# Reading a nanobody interface on a CENP-V/GFA domain protein

The surface this nanobody covers is mostly loops, with a few strand residues among them, and it mixes hydrophobic side chains with charged ones. It belongs to a CENP-V/GFA domain-containing protein from Sphingomonas. All the structures and changes in binding below come from computation, and none from experiment.

Target sequence: MEGGCFCGAVRYRLDADSFDTGWCHCRICQRVSGAPALVYTTVPRSSLTITRGDGLTTIQTTSFGERRFCARCGTHLAMTVAHEPDMIDVTVASLDAPERVAPGFHIFWADKIAWFDPGDDLPRHKASRSGDPTPPEQGAA

Starting nanobody: EVQLVESGGGLVQAGGSLRLSCVASGIIIKDHRLAWYRQPPGNERDWVATISGSSTVYADSVKGRFTVSRDNAKNTLYLQMNSLEPEDTATYYCWDGDAIIWGQGTLVTVSS

Folding the sequences together gives this model.
Amino acid sequence: MEGGCFCGAVRYRLDADSFDTGWCHCRICQRVSGAPALVYTTVPRSSLTITRGDGLTTIQTTSFGERRFCARCGTHLAMTVAHEPDMIDVTVASLDAPERVAPGFHIFWADKIAWFDPGDDLPRHKASRSGDPTPPEQGAA
Amino acid sequence: EVQLVESGGGLVQAGGSLRLSCVASGIIIKDHRLAWYRQPPGNERDWVATISGSSTVYADSVKGRFTVSRDNAKNTLYLQMNSLEPEDTATYYCWDGDAIIWGQGTLVTVSS
Repeated sequence: MEGGCFCGAVRYRLDADSFDTGWCHCRICQRVSGAPALVYTTVPRSSLTITRGDGLTTIQTTSFGERRFCARCGTHLAMTVAHEPDMIDVTVASLDAPERVAPGFHIFWADKIAWFDPGDDLPRHKASRSGDPTPPEQGAA
Repeated sequence: EVQLVESGGGLVQAGGSLRLSCVASGIIIKDHRLAWYRQPPGNERDWVATISGSSTVYADSVKGRFTVSRDNAKNTLYLQMNSLEPEDTATYYCWDGDAIIWGQGTLVTVSS
């Protein structure tokens, strides 16, 4: 699969099938995008190749979370977390064919904006999918 | 106490097979993102395989030879390793990406 930003300055290729496609409703995802939620899909970092990087920038949003944008057009492209060093989350809307992947769950449902009402029957997790008894300081980063 | 405990490692001849197990206690792993990693002697820890829901993904070096699976009733993650090569010699670790915890490791040695 291939994708990139709105202006074309950043392009990428995914050489593996993605997994764990889901909606994130956390407040960070809402603010970094200006949308009520984001859909991410996960690949191994080794399978993501930046094929055009003119304007690619990285922003720390938490002590453990990084987000990649195009500095020229503002498109949100990817997110990484320190506790998953071999994985990267790609924004589905930045794929050339976003319809080729579909979300299978919602995370951080407790942060959902009240008027945003998805019509699916997918699992809705209040925070992460596990309710982890030893969580890191953060949820979705 | 939350623990992941690997077992099933050992010495095997090239071309042979092993099945590794990772038993979780103190958490339920059913809906978690789970992975196997390996650390060859004197090298960095390398990702091997991940299972989440019905999805499985593999590192290129093990694709077609290794199979990751989960038995939710036993709260156990498995790695079936076939067609083993000397390059597969490593300490194998299980990882729970939702609980953010490692197992202690089990050594696999593949002799030529």

Numbering runs sequentially along each chain, without an antibody scheme. Every replacement is in the binder, and each step is built on and compared with the baseline, the best design up to that point.

## Step 1: Val57→Phe and Trp95→Asn

Val57, in CDR2, rests against target Phe19. Trp95, in CDR3, lies on target His83 and hydrogen-bonds to target Glu84. With Val57→Phe and Trp95→Asn, the binder is predicted to hold the target less firmly.

The variant has no reliable modelled pose, so its contacts are unknown. Losing the broad tryptophan ring could be costly, as could crowding at position 57, but the pair cannot be separated. Neither is kept.

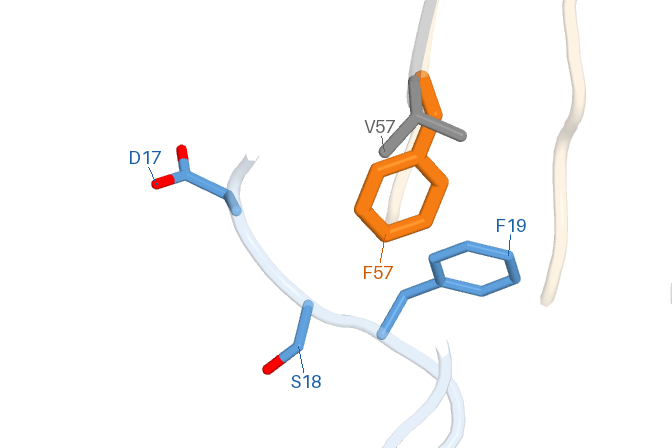
Val57→Phe, overlaid on the baseline pose near target Asp17, Ser18 and Phe19, with the old side chain gray, the new one orange and target residues blue. Each close-up shows one of several predicted models, with close polar atoms joined by dashes; the text goes by what most predictions agree on, which may be fewer bonds.

## Step 2: Arg33→Asn and Asp98→Asn

Arg33, in CDR1, lies against target Phe19, forms a salt bridge with target Asp20 and hydrogen-bonds to target Thr42, despite the like charge of target Arg129 nearby. Asp98, in CDR3, touches target Ser130. Predicted binding is diminished by replacing both with asparagine.

Again the pose is uncertain. A short, neutral asparagine cannot reproduce the salt bridge of Arg33, which may explain the loss, though Asp98 changes too. The baseline stands.

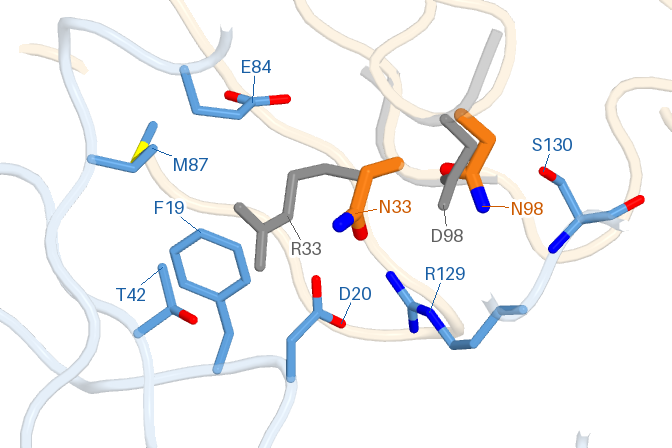
Arg33→Asn and Asp98→Asn, overlaid on the baseline pose near target Phe19, Asp20, Thr42, Arg129 and Ser130.

## Step 3: Val57→His

The only target partner of Val57 is Phe19. Here is the call for Val57→His: predicted binding is up by a wide margin.

His57 keeps that contact, reaches target Pro44 and hydrogen-bonds to the backbone of target Asp17. Binder Asp98 also comes against target Arg129. Histidine probably suits this spot because its flat ring can lie against hydrophobic neighbors while a ring nitrogen satisfies a polar backbone group, which neither valine nor phenylalanine can do. This becomes the baseline.

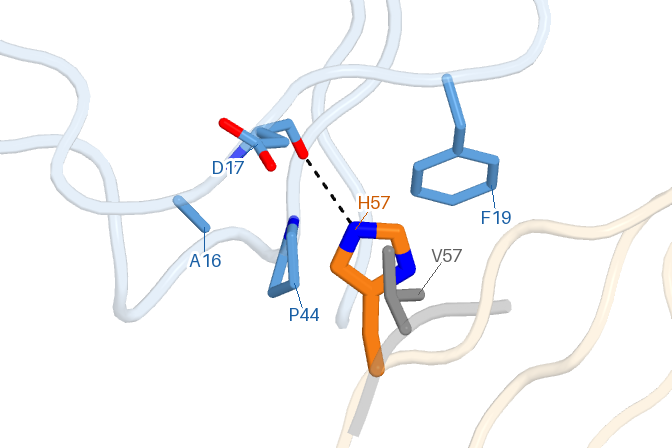
Val57→His with target Ala16, Asp17, Phe19 and Pro44.

## Step 4: Gly97→Arg and Ala99→Arg

In CDR3, Gly97 only grazes target Glu84, and Ala99 brushes target Ser130 and Asp132. Against the target, two arginines here make for a better binder in the prediction.

Arg97 forms a salt bridge with target Glu84, while Arg99 forms one with target Asp132 and lies along target Ser130. Binder Asp98 loses its snug fit against target Arg129, though they remain paired by charge. Long, positive side chains appear to reach carboxylates that the small residues left unused. Their individual shares are unknown, and both join the baseline.

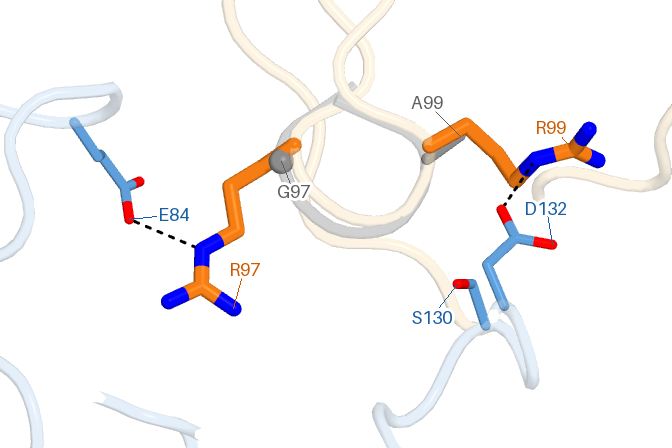
Gly97→Arg and Ala99→Arg with target Glu84, Ser130 and Asp132.

## Step 5: Arg33→Tyr and Asp98→Tyr

Arg33 now bridges both Asp20 and Glu84 of the target. Asp98 pairs with target Arg129, and its backbone hydrogen-bonds to target Ser130. With tyrosine at both positions, the binder is expected to hold the target far less firmly.

No dependable pose emerges. Bulky neutral rings replace charges that each had an opposite partner, so lost pairing and crowding are both plausible causes. The baseline is unchanged.

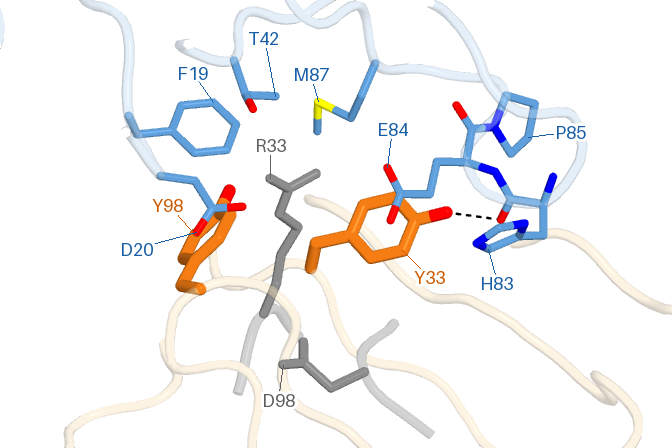
Arg33→Tyr and Asp98→Tyr with target Phe19, Asp20, Thr42, His83, Glu84 and Met87.

## Step 6: Arg97→Ala and Arg99→Val

This step examines the arginines that pair with target Glu84 and Asp132. Computed binding is sharply diminished by Arg97→Ala and Arg99→Val.

Ala97 merely skims target Glu84, Ser130 and Gly131, and Val99 finds no lasting partner. Binder Trp95 also loses its contact with target Glu84. This mirrors step 4 and supports the idea that reach and positive charge matter here, without showing which arginine matters more. Both arginines stay.

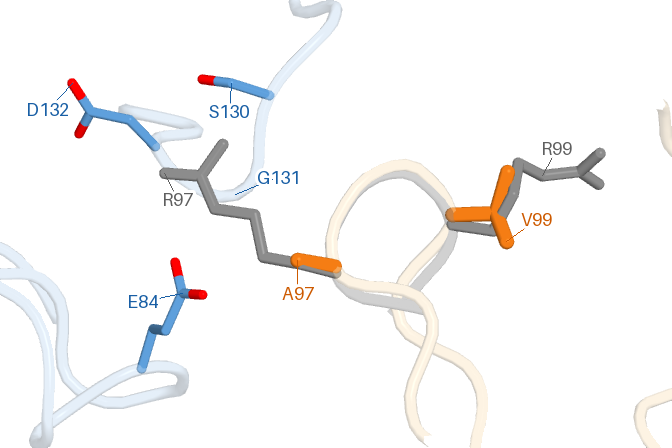
Arg97→Ala and Arg99→Val with target Glu84, Ser130, Gly131 and Asp132.

## Step 7: Arg33→His and Arg97→Asn

Arg33 and Arg97 share target Glu84, and Arg33 also engages target Phe19, Asp20 and Thr42. The call for Arg33→His with Arg97→Asn is that predicted binding is steeply down.

The model cannot place this variant with confidence. Histidine is shorter than arginine and mostly uncharged at neutral pH, and asparagine is neutral, so target Glu84 would probably lose both its positive partners. Neither replacement is kept.

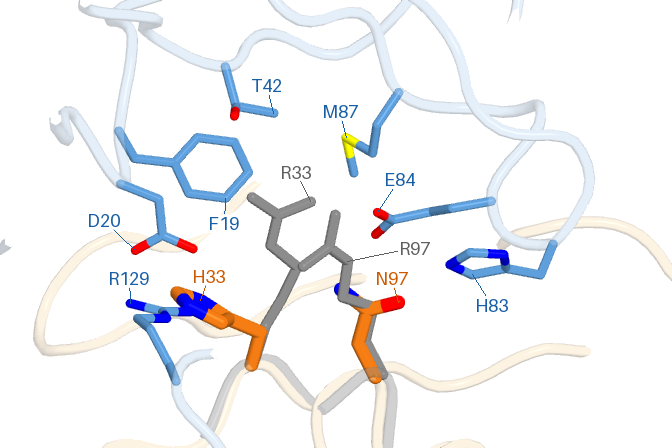
Arg33→His and Arg97→Asn, overlaid on the baseline pose near target Phe19, Asp20, Thr42 and Glu84.

## Step 8: Arg33→Lys

Lysine retains the positive charge with which Arg33 meets target Asp20 and Glu84. Against the target, Arg33→Lys makes for a much worse predicted binder.

The pose is again unreliable, and this time position 33 alone is responsible. Charge is evidently not enough. The flat guanidinium group of arginine can donate hydrogen bonds in several directions, and lysine's compact amine probably cannot serve target Asp20, Thr42 and Glu84 together. Arg33 stays.

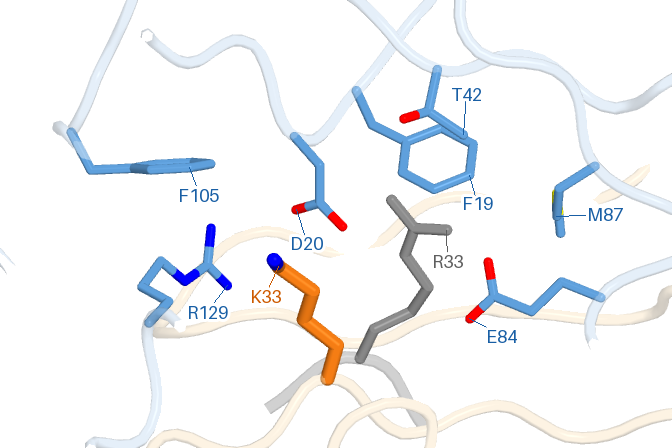
Arg33→Lys with target Phe19, Asp20, Thr42, Glu84 and Arg129.

## Step 9: Thr56→Lys

Thr56, in CDR2, has no persistent contact with the target. With Thr56→Lys, the binder is predicted to hold the target about as firmly.

Lys56 finds no partner either. An added charge seems to do little without an opposite one within reach, and the baseline keeps its threonine.

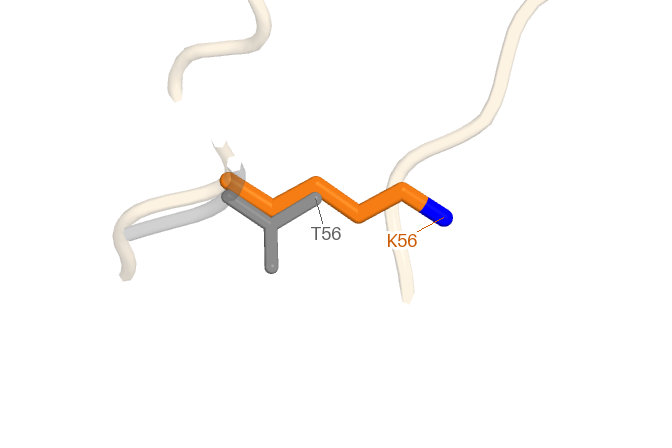
Thr56→Lys, with no target residue close enough to be drawn.

## Step 10: Arg33→Leu and Asp98→Glu

Here the binder's partner for target Asp20 and Glu84 becomes leucine, and its partner for target Arg129 becomes glutamate. Modelled binding is greatly diminished by this pair.

There is no trustworthy pose to inspect. Leucine might suit target Phe19, but it offers nothing to the carboxylates. Since even lysine falls short at position 33, Arg33→Leu could account for the loss, leaving the longer acid at 98 unjudged. Both are dropped.

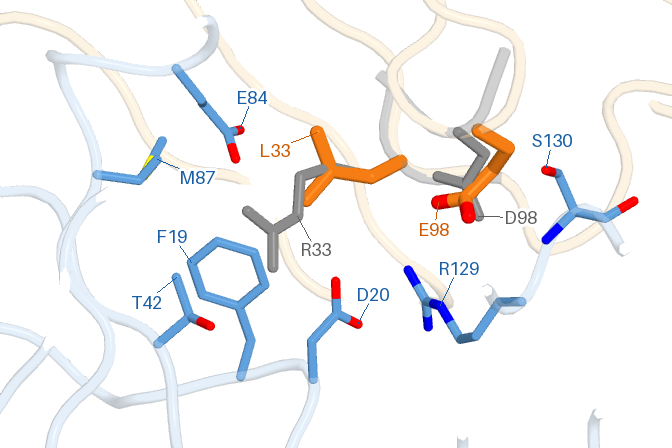
Arg33→Leu and Asp98→Glu, overlaid on the baseline pose near target Phe19, Asp20, Glu84, Arg129 and Ser130.

## Step 11: Trp95→His and Arg99→Tyr

Trp95 covers target His83 and Glu84, while Arg99 touches target Ser130 and pairs with target Asp132. For Trp95→His with Arg99→Tyr, the call is that computed binding is down.

His95 only just reaches target His83, and Tyr99 makes glancing contact with target Ser130 and Pro136. Binder Asp98 settles against target Arg129, but that apparently does not offset a smaller ring and a missing salt bridge. The baseline holds.

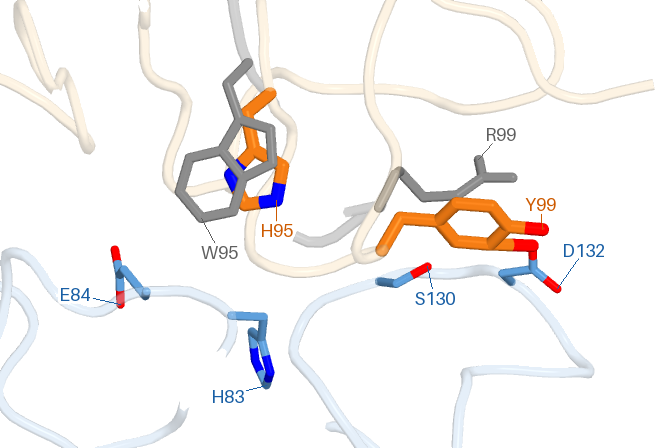
Trp95→His and Arg99→Tyr with target His83, Glu84, Ser130 and Asp132.

## Step 12: Ser52→Asn

Ser52, in CDR2, sits against target Phe19 and hydrogen-bonds to target Asp20. Against the target, Ser52→Asn is expected to make for a far worse binder.

The variant yields no convincing pose. Asparagine can also form hydrogen bonds, so the likely trouble is size and geometry: its amide may not fit where a small hydroxyl does. Ser52 stays.

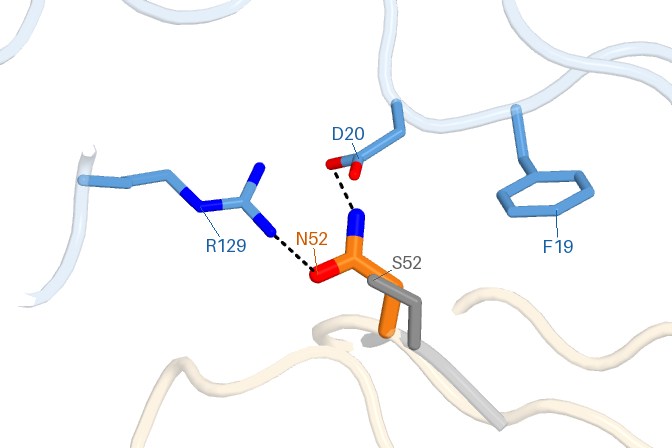
Ser52→Asn with target Phe19, Asp20 and Arg129.

## Step 13: Ser55→Ala and Thr56→Lys

Ser55, in CDR2, touches target Phe19, while Thr56 has no regular target partner. With Ser55→Ala and Thr56→Lys, the binder is predicted to hold the target more firmly.

Ala55 still touches target Phe19, and Lys56 remains free. The hydrogen bond from binder His57 to the backbone of target Asp17, which had lapsed in the baseline, returns. Because Thr56→Lys alone changes little in step 9, Ser55→Ala is the likelier cause, perhaps because a methyl group suits the aromatic ring better than a hydroxyl. Both enter the baseline.

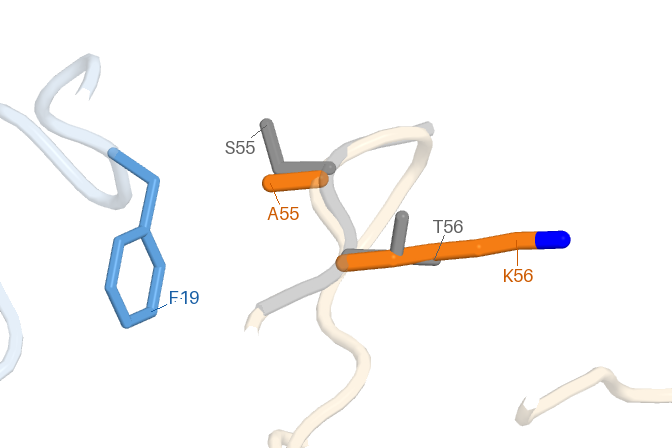
Ser55→Ala and Thr56→Lys with target Phe19.

## Step 14: Arg33→His and His57→Tyr

Arg33 pairs with target Asp20 and Glu84, and His57 contacts target Phe19, Pro44 and the Asp17 backbone. Predicted binding is heavily diminished by Arg33→His with His57→Tyr.

The pose cannot be pinned down. Tyrosine would probably miss the backbone hydrogen bond, but every variant lacking Arg33 loses its pose, so this says little about position 57. Neither is carried forward.

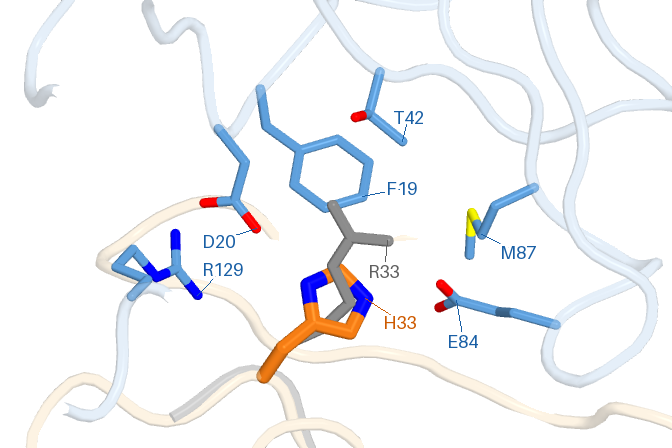
Arg33→His, overlaid on the baseline pose near target Phe19, Asp20, Thr42 and Glu84.

## Step 15: Ser52→Ala and Ile100→Met

Ser52 now hydrogen-bonds to both Asp20 and Arg129 of the target, and Ile100, in CDR3, rests on target His83 and Gln138. The call for Ser52→Ala with Ile100→Met is that modelled binding is far down.

Ala52 touches target Phe19 and Asp20 but forms neither hydrogen bond, while Met100 keeps the same partners as isoleucine. Binder His57 loses its backbone bond, although Asp98 and Arg99 gain contacts along target residues 128 to 130. The missing hydroxyl is the likelier explanation, but methionine cannot be cleared. The baseline stands.

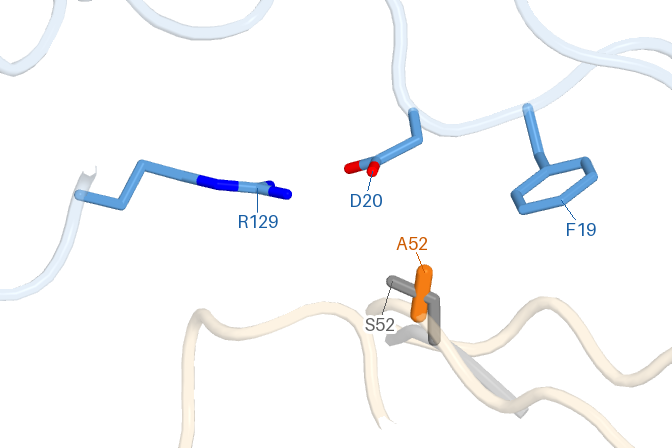
Ser52→Ala with target Phe19, Asp20 and Arg129.

## What the predictions favor

The best design is the baseline from step 13, carrying Ser55→Ala, Thr56→Lys, Val57→His, Gly97→Arg and Ala99→Arg. It has a confidently modelled interface and is predicted to bind far better than the start.

Final nanobody: EVQLVESGGGLVQAGGSLRLSCVASGIIIKDHRLAWYRQPPGNERDWVATISGSAKHYADSVKGRFTVSRDNAKNTLYLQMNSLEPEDTATYYCWDRDRIIWGQGTLVTVSS

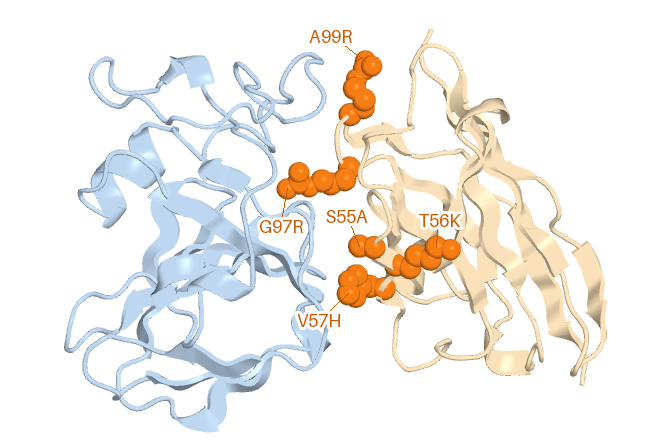
The final complex, with the target pale blue, the binder pale orange and the side chains that differ from the start as orange spheres.

The predictions favor surrounding target Phe19 with compact side chains: binder Thr50, Ser52, Ala55 and His57. Position 52 appears to need a small hydroxyl for target Asp20 and Arg129, and position 57 does best with a ring that can also hydrogen-bond to the target backbone.

They also favor matched charges. Binder Arg33 spans target Asp20, Thr42 and Glu84, Arg97 and Arg99 reach target Glu84 and Asp132, and Asp98 meets target Arg129. Binder Trp95 and Ile100 cover target His83, although none of Asp98, Trp95 or Ile100 is tested alone. In the framework, the untested Tyr37 and Trp47 engage target Asp86, with Trp47 also covering target Pro44 and Met87.

The changes to avoid are replacing Arg33, even with lysine, enlarging Ser52 or removing its hydroxyl, and trading the CDR3 arginines for small neutral residues. Charge added away from any partner, as at position 56, is predicted to offer little by itself.